The surface that the binder covered ran along an exposed strand of the target, a bacterial translation initiation factor, and spread onto a neighbouring patch of loops. In the starting model, the 89-residue minibinder paired its fourth strand with that target strand, laid its first helix over the adjoining side chains, and reached the loops with its first two strands.

Target sequence: MSKKVTKGQGWSLVSATTEETTKVTSLSPQQQKVKIFVEKRKKGKVVTVVDNIVLNDKDMKALSKKLKAACGVGGTVGKEHIELQGDCCEKVKAWLQKANWGVA

Starting binder sequence: SMREVVRVSDYRVLLMRAEGRENFTFDFYFIDLKTGKVLRLELVIPKNEKVDWRSLRRALRDVYRKYFSERNTKRMTELVINFVLKAMQ

Predicted starting complex, target first:
């Protein structure tokens, strides 16, 4: 990890990097700003989209498993989002809030 | 209170502002979605001082050139400056 501090008139800047070349860095639950909404699909079906998630693949799959269990439904895991069958917005919001996640 | 998430090319950018009594404090994360590498910036702007925007832009571009293409360096610089200007109004 490298860290650099730079200053100028009226500002101070600190920069640092994480050198993890094989993983997408997971943000902490409190650093997330998750968006939750319902989206209509074919044949009158709806899904709940849980978007703006910043987690590596392992943590994304773990979150998906927890949300599917909390809502009692199946779902799909994307790179930056999770989809749950049906309208699960309130259950997802409750779970995320109980787990101290940032929600938009 | 101010937070934005933006996609720029293969990066996810998180922009956050906190406001103290004497300073605005900004946290920016630039997440490379292909590699998982993260560049984090912390920017502190005292409320009682005039900002030299030209020197700040230069400092941002100097940091970004190590991590981004020339085009994305310009895009990330303006993204951050625009967020900061909006957050200070």
């Amino acid at each position: 990890m490298s860290k650099k501090v730079t200053k100028g008139q009226g500002w101070s800047l600190v920069s640092a990097t994480t050198e993890e070349t094989t993983k997408v860095t997971s943000l902490s639950p409190q650093q997330q700003k998750v968006k939750i909404f319902v989206e209509k699909r074919k044949k009158g079906k709806v899904v709940t989209v849980v978007d703006n998630i910043v987690l590596n693949d392992k943590d994304m799959k773990a979150l998906s498993k927890k949300l599917k269990a909390a809502c009692g439904v199946g779902g799909t895991v994307g790179k930056e989002h999770i989809e749950l069958q049906g309208d699960c917005c309130e259950k997802v919001k409750a779970w995320l809030q109980k787990a101290n996640w940032g929600v938009a | 209170s101010m937070r934005e998430v933006v996609r720029v090319s293969d990066y996810r950018v998180l922009l956050m502002r906190a406001e103290g009594r004497e300073n605005f404090t900004f946290d920016f994360y630039f997440i490379d979605l292909k590699t998982g590498k993260v560049l984090r910036l912390e920017l502190v702007i005292p409320k009682n001082e005039k900002v030299d925007w030209r020197s700040l832009r230069r400092a941002l571009r100097d940091v970004y050139r190590k991590y981004f293409s020339e085009r994305n360096t310009k895009r990330m610089t303006e993204l951050v400056i625009n967020f900061v200007l909006k957050a200070m109004q």

All structures and binding effects described here were predicted by computation, and none was measured. Each trial applied edits to the incumbent, the best binder up to that point.

Under the first variant, p.Lys37Arg + p.Lys66Glu, interaction with the target was predicted to be essentially unaffected. On the binder's fourth strand, Lys37 had grazed target Thr18 and Glu19, and arginine grazed only Thr18. In the first helix, Lys66 had sat near the like charge of target Lys4, whereas glutamate found no lasting partner. Removing an apparent repulsion thus brought no net gain, and the starting design remained the incumbent.

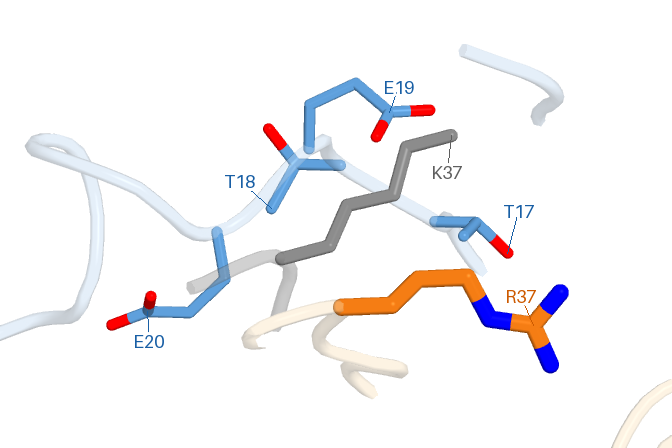
The p.Lys37Arg edit, with the old side chain in gray, the new one in orange, and target Thr17, Thr18, Glu19 and Glu20 in blue. Only one of the repeated predictions is pictured each time, with dashes for its possible hydrogen bonds; the description keeps to bonds found in a majority of the models.

When placed in the incumbent, p.Arg7Asp + p.Val38Leu + p.Ser55Ala shifted predicted binding unfavourably. Binder Arg7, on the first strand, had formed a salt bridge with target Glu80, Val38 had paired backbones with target Thr18, and Ser55, in the first helix, had hydrogen-bonded to target Trp11. The variant could not be placed reliably, so its contacts were unknown. The reversed charge and the missing hydroxyl were both plausible costs.

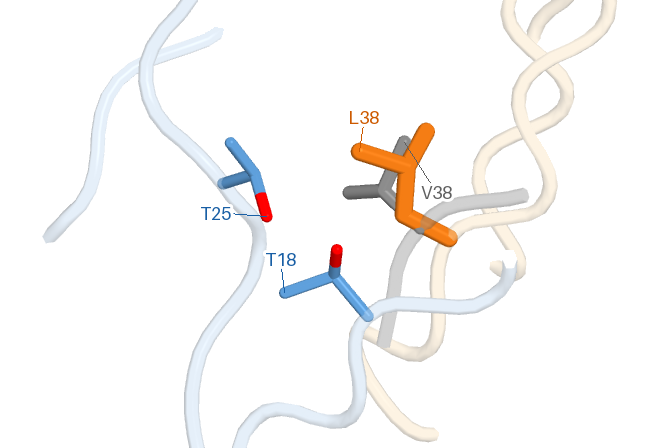
The p.Val38Leu edit beside target Thr18 and Thr25.

The binder bearing p.Arg12Gln + p.Val38Ala + p.Leu43Arg was expected to stick to the target less well than the incumbent. Its second-strand Arg12 had lain against target Asn52, Val54 and Glu80, with a hydrogen bond to the first and a salt bridge to the last. On the fourth strand, Val38 had paired with target Thr18, and Leu43 had rested on target Leu13. No dependable complex emerged, perhaps because one charge was taken from an acidic partner and another was put against a hydrophobic one.

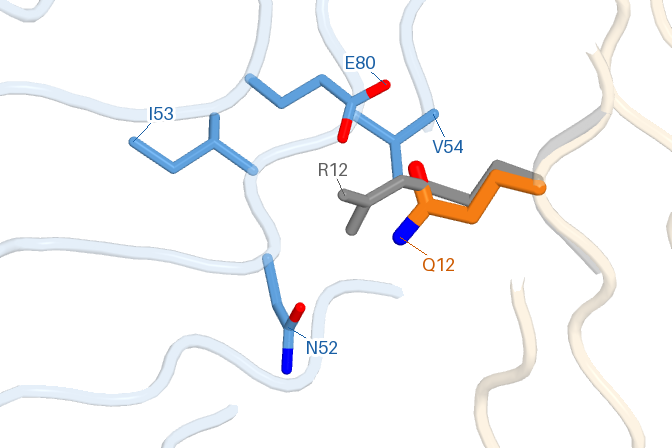
The p.Arg12Gln edit, with the variant laid onto the earlier design's pose, near target Asn52, Ile53, Val54 and Glu80.

Under p.Glu4Arg + p.Leu43Tyr + p.Val63Leu, the modelled interaction was disfavoured. Binder Glu4 had only brushed target Lys33, while Leu43 and the helical Val63 had fitted against target Leu13 and Ser15, respectively. The variant's position was again uncertain. Larger side chains may have crowded the place where the binder's strand and helix met the target.

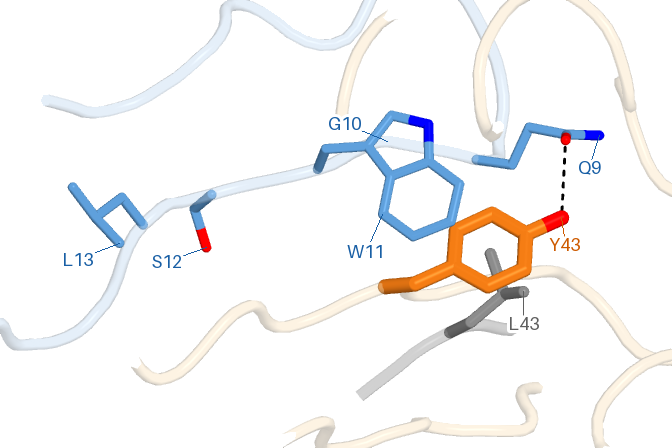
The p.Leu43Tyr edit with target Gln9, Gly10, Trp11, Ser12 and Leu13.

Introducing p.Arg12Leu + p.Leu43Gln + p.Leu56Trp moved computed binding in the unfavourable direction. Leucine could not supply the polar bonds of binder Arg12, glutamine put a polar group where Leu43 had met target Leu13, and tryptophan added bulk where the helical Leu56 had touched target Trp11. No trustworthy arrangement was found. All three replacements of binder Leu43 had now fared poorly, which suggested a preference for leucine, although none was tested alone.

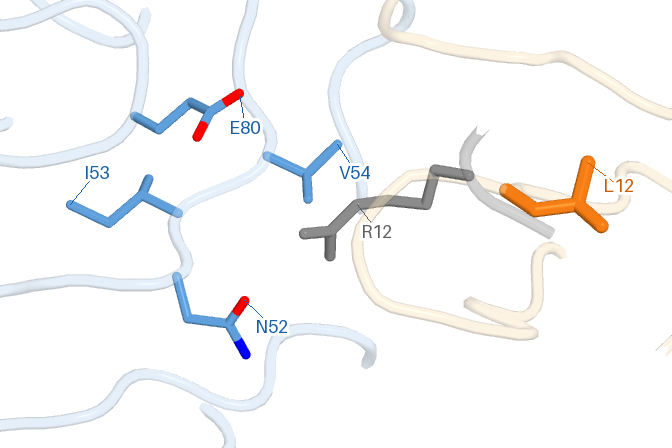
The p.Arg12Leu edit near target Asn52, Ile53, Val54 and Glu80.

With p.Lys34Arg + p.Val38Ile, the binder was predicted to hold the target about as well as the incumbent. Binder Lys34, in a loop, had lacked a stable partner, and arginine just reached target Lys79. Ile38 kept the backbone bond to target Thr18 and added packing against target Val24. The extra contact gave no clear advantage, so neither edit was retained from this trial.

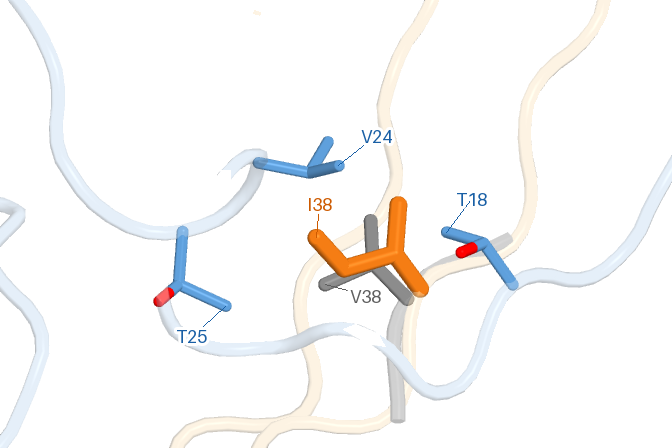
The p.Val38Ile edit with target Thr18, Val24 and Thr25.

Under p.Asp10Ile + p.Glu42Ile, interaction was predicted to be favoured. The binder's loop residue Asp10 had made no persistent contact, whereas isoleucine settled against target Val54 and Glu80. Binder position 42 kept its backbone bond to target Val14, now with a beta-branched residue, a type well suited to strands. The binder also shifted: Arg7 bonded to the backbone of target Asn52, Ser9 bonded to target Asn52 and Glu80, and Leu39 left target Thr17. Better packing and less negative charge near target Glu80 may both have helped, but the credit could not be divided. This variant became the incumbent.

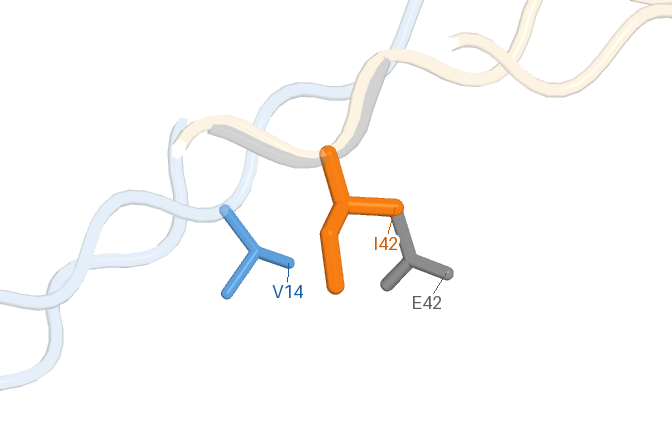
The p.Glu42Ile edit beside target Val14, with the old binder laid onto the new pose.

Placed in the new incumbent, p.Ile10Val + p.Ala59Gly left predicted binding about where it was. Valine preserved the loop's packing against target Val54 and Glu80. In the first helix, Ala59 had rested on target Trp11, while glycine only skimmed Trp11 and Leu13. Binder Leu43 gained contact with that tryptophan, possibly making up the difference. The incumbent stayed.

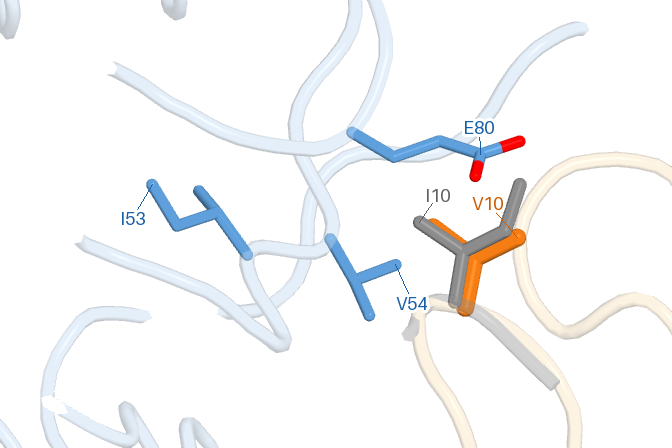
The p.Ile10Val edit with target Ile53, Val54 and Glu80.

The binder carrying p.Ile10Thr + p.Lys34Asn + p.Ala59Asp was computed to stick worse than the incumbent. Thr10 lost the packing against target Val54 and Glu80. Binder Lys34 had by now acquired a hydrogen bond to the backbone of target Leu55 and a salt bridge with target Asp57, and asparagine kept neither. Asp59 still met target Trp11 and added a bond to target Thr6, but the binder shifted, and its Arg7 and Ser9 lost their recently gained bonds. The losses at the target's loops probably outweighed that addition.

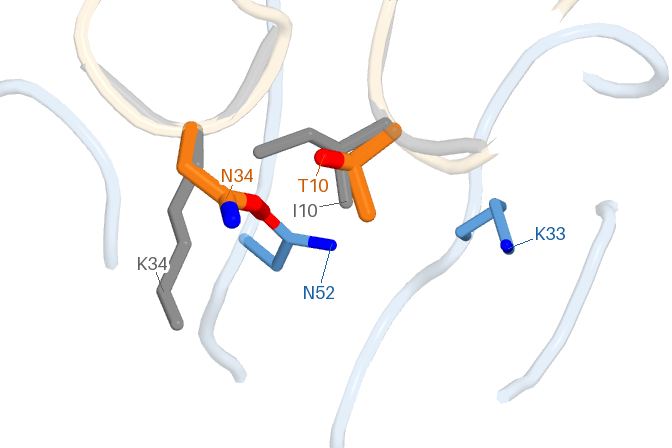
The p.Lys34Asn and p.Ile10Thr edits with target Lys33 and Asn52, the old binder laid onto the new pose.

Under p.Val44Ala + p.Leu56Phe, the predicted interaction was disfavoured. Locally little changed, as binder position 44 still paired with target Ser12 and position 56 still leaned on target Trp11. Farther along, however, the strand pairing slipped by one residue: binder Arg40 moved from target Ala16 to Thr17, and Val38 from target Thr18 to Glu19. Binder Gly36 gained a bond to target Thr21, while Leu41 came off target Ser15. The altered register may have been the poorer fit.

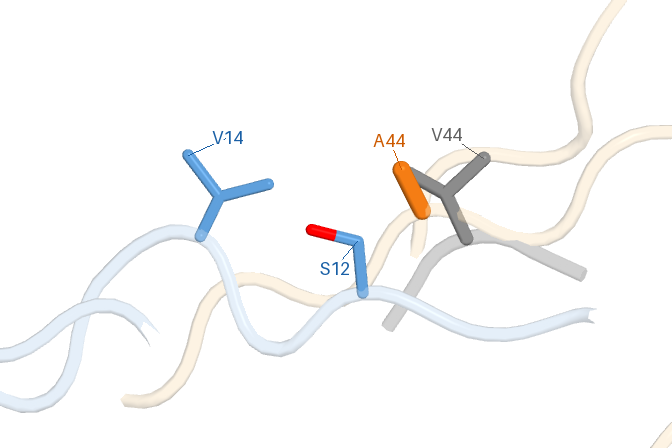
The p.Val44Ala edit beside target Ser12 and Val14.

Adding p.Leu39Lys + p.Val44Arg to the incumbent shifted modelled binding unfavourably. Binder Leu39 had scarcely reached target Ala16, whereas lysine lay against target Thr17 and hydrogen-bonded to it. Arg44 maintained the pairing with target Ser12. Elsewhere, binder Tyr11 and Ile31 gained contacts with target Glu80 and Thr22, respectively, but Arg7 and Ser9 lost their bonds in the target's Asn52 and Glu80 patch. The exchange appeared to cost more than it returned.

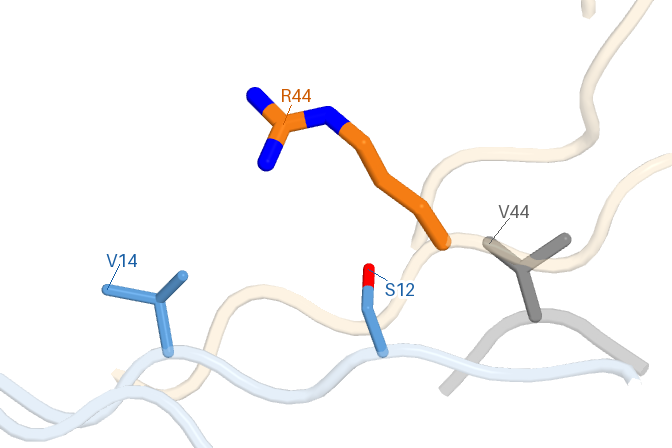
The p.Val44Arg edit beside target Ser12 and Val14.

The binder bearing p.Ile10Thr + p.Lys34Trp was expected to hold the target less well than the incumbent. This time Thr10 retained the packing against target Val54 and Glu80. Trp34 spread over target Val24, Val54 and Lys79, but gave up lysine's bonds to target Leu55 and Asp57. Together with the asparagine variant, this suggested that the binder's loop benefited from a positive hydrogen-bond donor, though p.Ile10Thr was present both times and could have contributed.

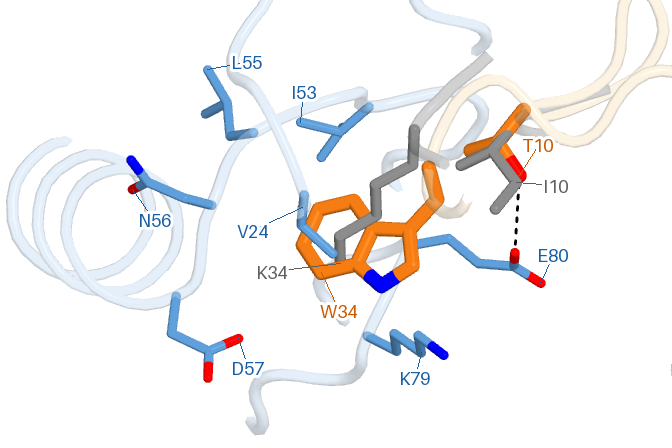
The p.Lys34Trp and p.Ile10Thr edits among target Val24, Ile53, Leu55, Asn56, Asp57, Lys79 and Glu80.

Under p.Ile45Val + p.Lys50Arg, interaction was computed to be disfavoured. Binder Ile45, on the fourth strand, had lightly touched target Gly10 and Trp11, and valine reached only Gly10. Loop position 50 brushed target Gln9 and Gly10 with either side chain. Binder Leu43 and Glu49 even gained contacts, so the interface offered no clear explanation.

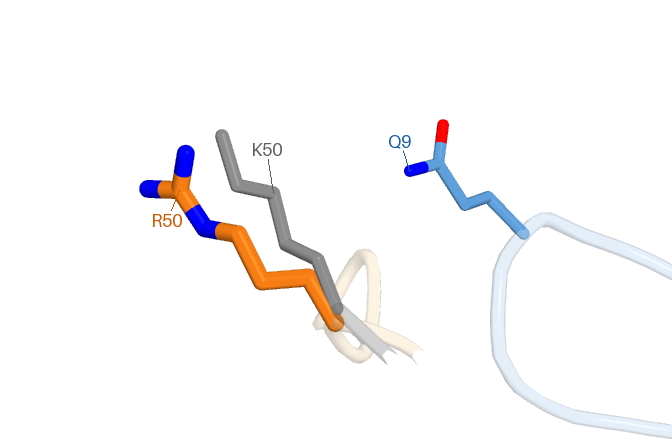
The p.Lys50Arg edit near target Gln9, with the old binder laid onto the new pose.

Once in the incumbent, p.Pro46Lys + p.Tyr67Thr left predicted binding roughly unchanged. Lys46, which unlike proline has a backbone amide hydrogen, stayed against target Gly10 and added a backbone bond to it. In the first helix, Thr67 lost tyrosine's contact with target Thr17, which binder Leu39 now covered. Gains and losses may have cancelled, and the edits were not kept.

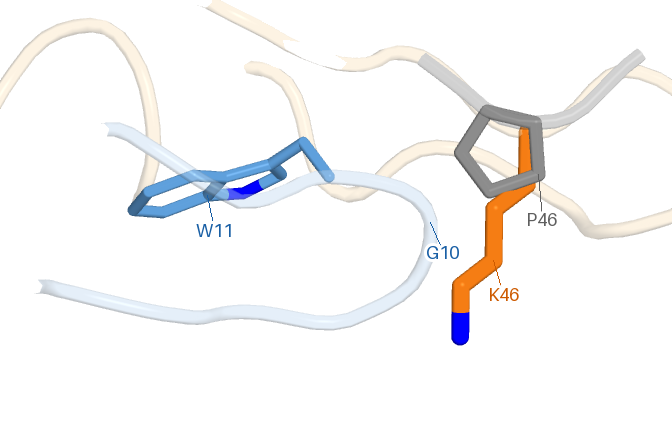
The p.Pro46Lys edit with target Gly10 and Trp11.

With p.Lys34Arg + p.Arg40Met, the binder was predicted to stick better than the incumbent. Arg34 preserved the bonds to target Leu55 and Asp57, while adding packing against target Val24 and a backbone pairing with target Thr25. Met40 continued the strand pairing with target Ala16. Binder Ser9 switched from target Glu80 to Asp51, Tyr11 took up Glu80, and Ile10 left target Val54. Because p.Lys34Arg had earlier appeared in a neutral trial, any benefit from it may have depended on the shifted pose or on Met40. Both edits were carried forward.

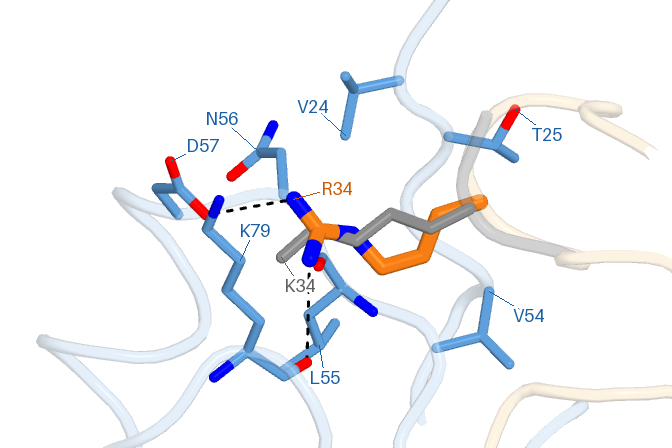
The p.Lys34Arg edit among target Val24, Thr25, Val54, Leu55, Asn56, Asp57 and Lys79.

Under p.Arg7Gln + p.Val38Ile + p.Ala59Leu, the modelled interaction was favoured. Where binder Ala59 had met only target Trp11, leucine reached target Thr6, Trp11 and Leu13. Gln7 rested against target Asn52 instead of bonding to its backbone, and Ile38 kept the backbone bonds to target Thr18 without valine's packing there. Binder Leu33 gained target Val54, and Ser9 returned from target Asp51 to Glu80 as Tyr11 withdrew. Fuller hydrophobic packing beneath the helix was a plausible cause, though no variant isolated it. All three edits were kept.

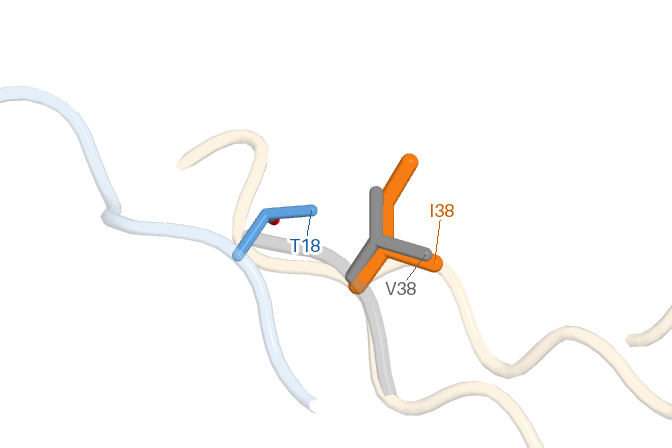
The p.Val38Ile edit beside target Thr18.

When placed in that incumbent, p.Ser55Ala + p.Leu56His shifted predicted binding unfavourably. Both helix positions had engaged target Trp11. Alanine could not make serine's hydrogen bond, and the more polar histidine hardly touched the ring that leucine had covered. Binder Leu43 also lost target Leu13, and Asp52 lost target Gln9, suggesting that a looser fit around the tryptophan spread to its neighbours. The edits were discarded.

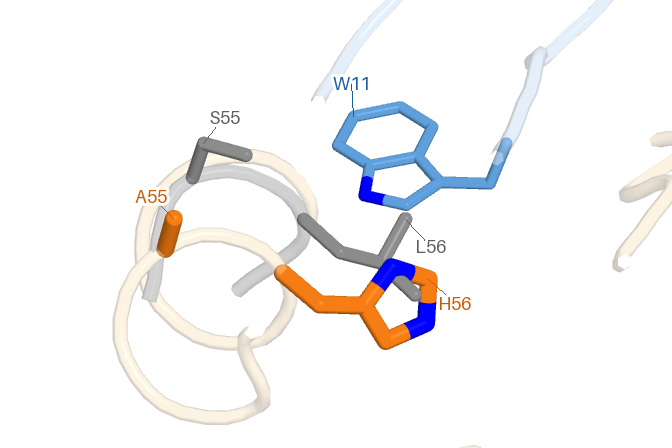
The p.Leu56His and p.Ser55Ala edits around target Trp11.

The best design overall carried p.Arg7Gln + p.Asp10Ile + p.Lys34Arg + p.Val38Ile + p.Arg40Met + p.Glu42Ile + p.Ala59Leu. It was predicted to bind far better than the starting design, with a confidently modelled interface.

Final binder sequence: SMREVVQVSIYRVLLMRAEGRENFTFDFYFIDLRTGKILMLILVIPKNEKVDWRSLRRLLRDVYRKYFSERNTKRMTELVINFVLKAMQ

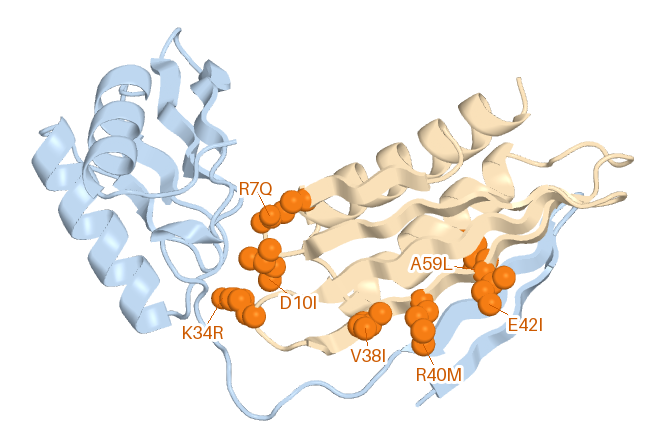
The whole final complex, with the target in pale blue, the binder in pale orange, and side chains that differ from the start as orange spheres.

The predictions favoured a binder whose positions 38, 40, 42 and 44 paired backbones with target Thr18, Ala16, Val14 and Ser12, in the best case as isoleucine, methionine, isoleucine and valine. Around target Trp11 and Leu13, they favoured leucines at binder positions 41, 43, 56 and 59, with Ser55 supplying a hydrogen bond to the tryptophan. At the target's loops, they favoured isoleucine or valine at binder position 10, against target Glu80, and a long, positive hydrogen-bond donor at position 34, reaching the backbone of target Leu55. Polar contacts completed the final model: binder Ser9 bonded to target Asn52 and Glu80, and the unedited second helix paired Arg71, Asn72 and Arg75 with target Glu39, Glu80 and Asp51.

The changes to avoid, all inferred from combined edits, were polar or bulky replacements for binder Leu43, aromatic rings at position 56, loss of the Ser55 hydroxyl, and neutral residues at positions 12 and 34. New local contacts did not improve predicted binding when they came with a slipped strand register or with the loss of the binder's hydrogen bonds from Ser9 to the target's loops.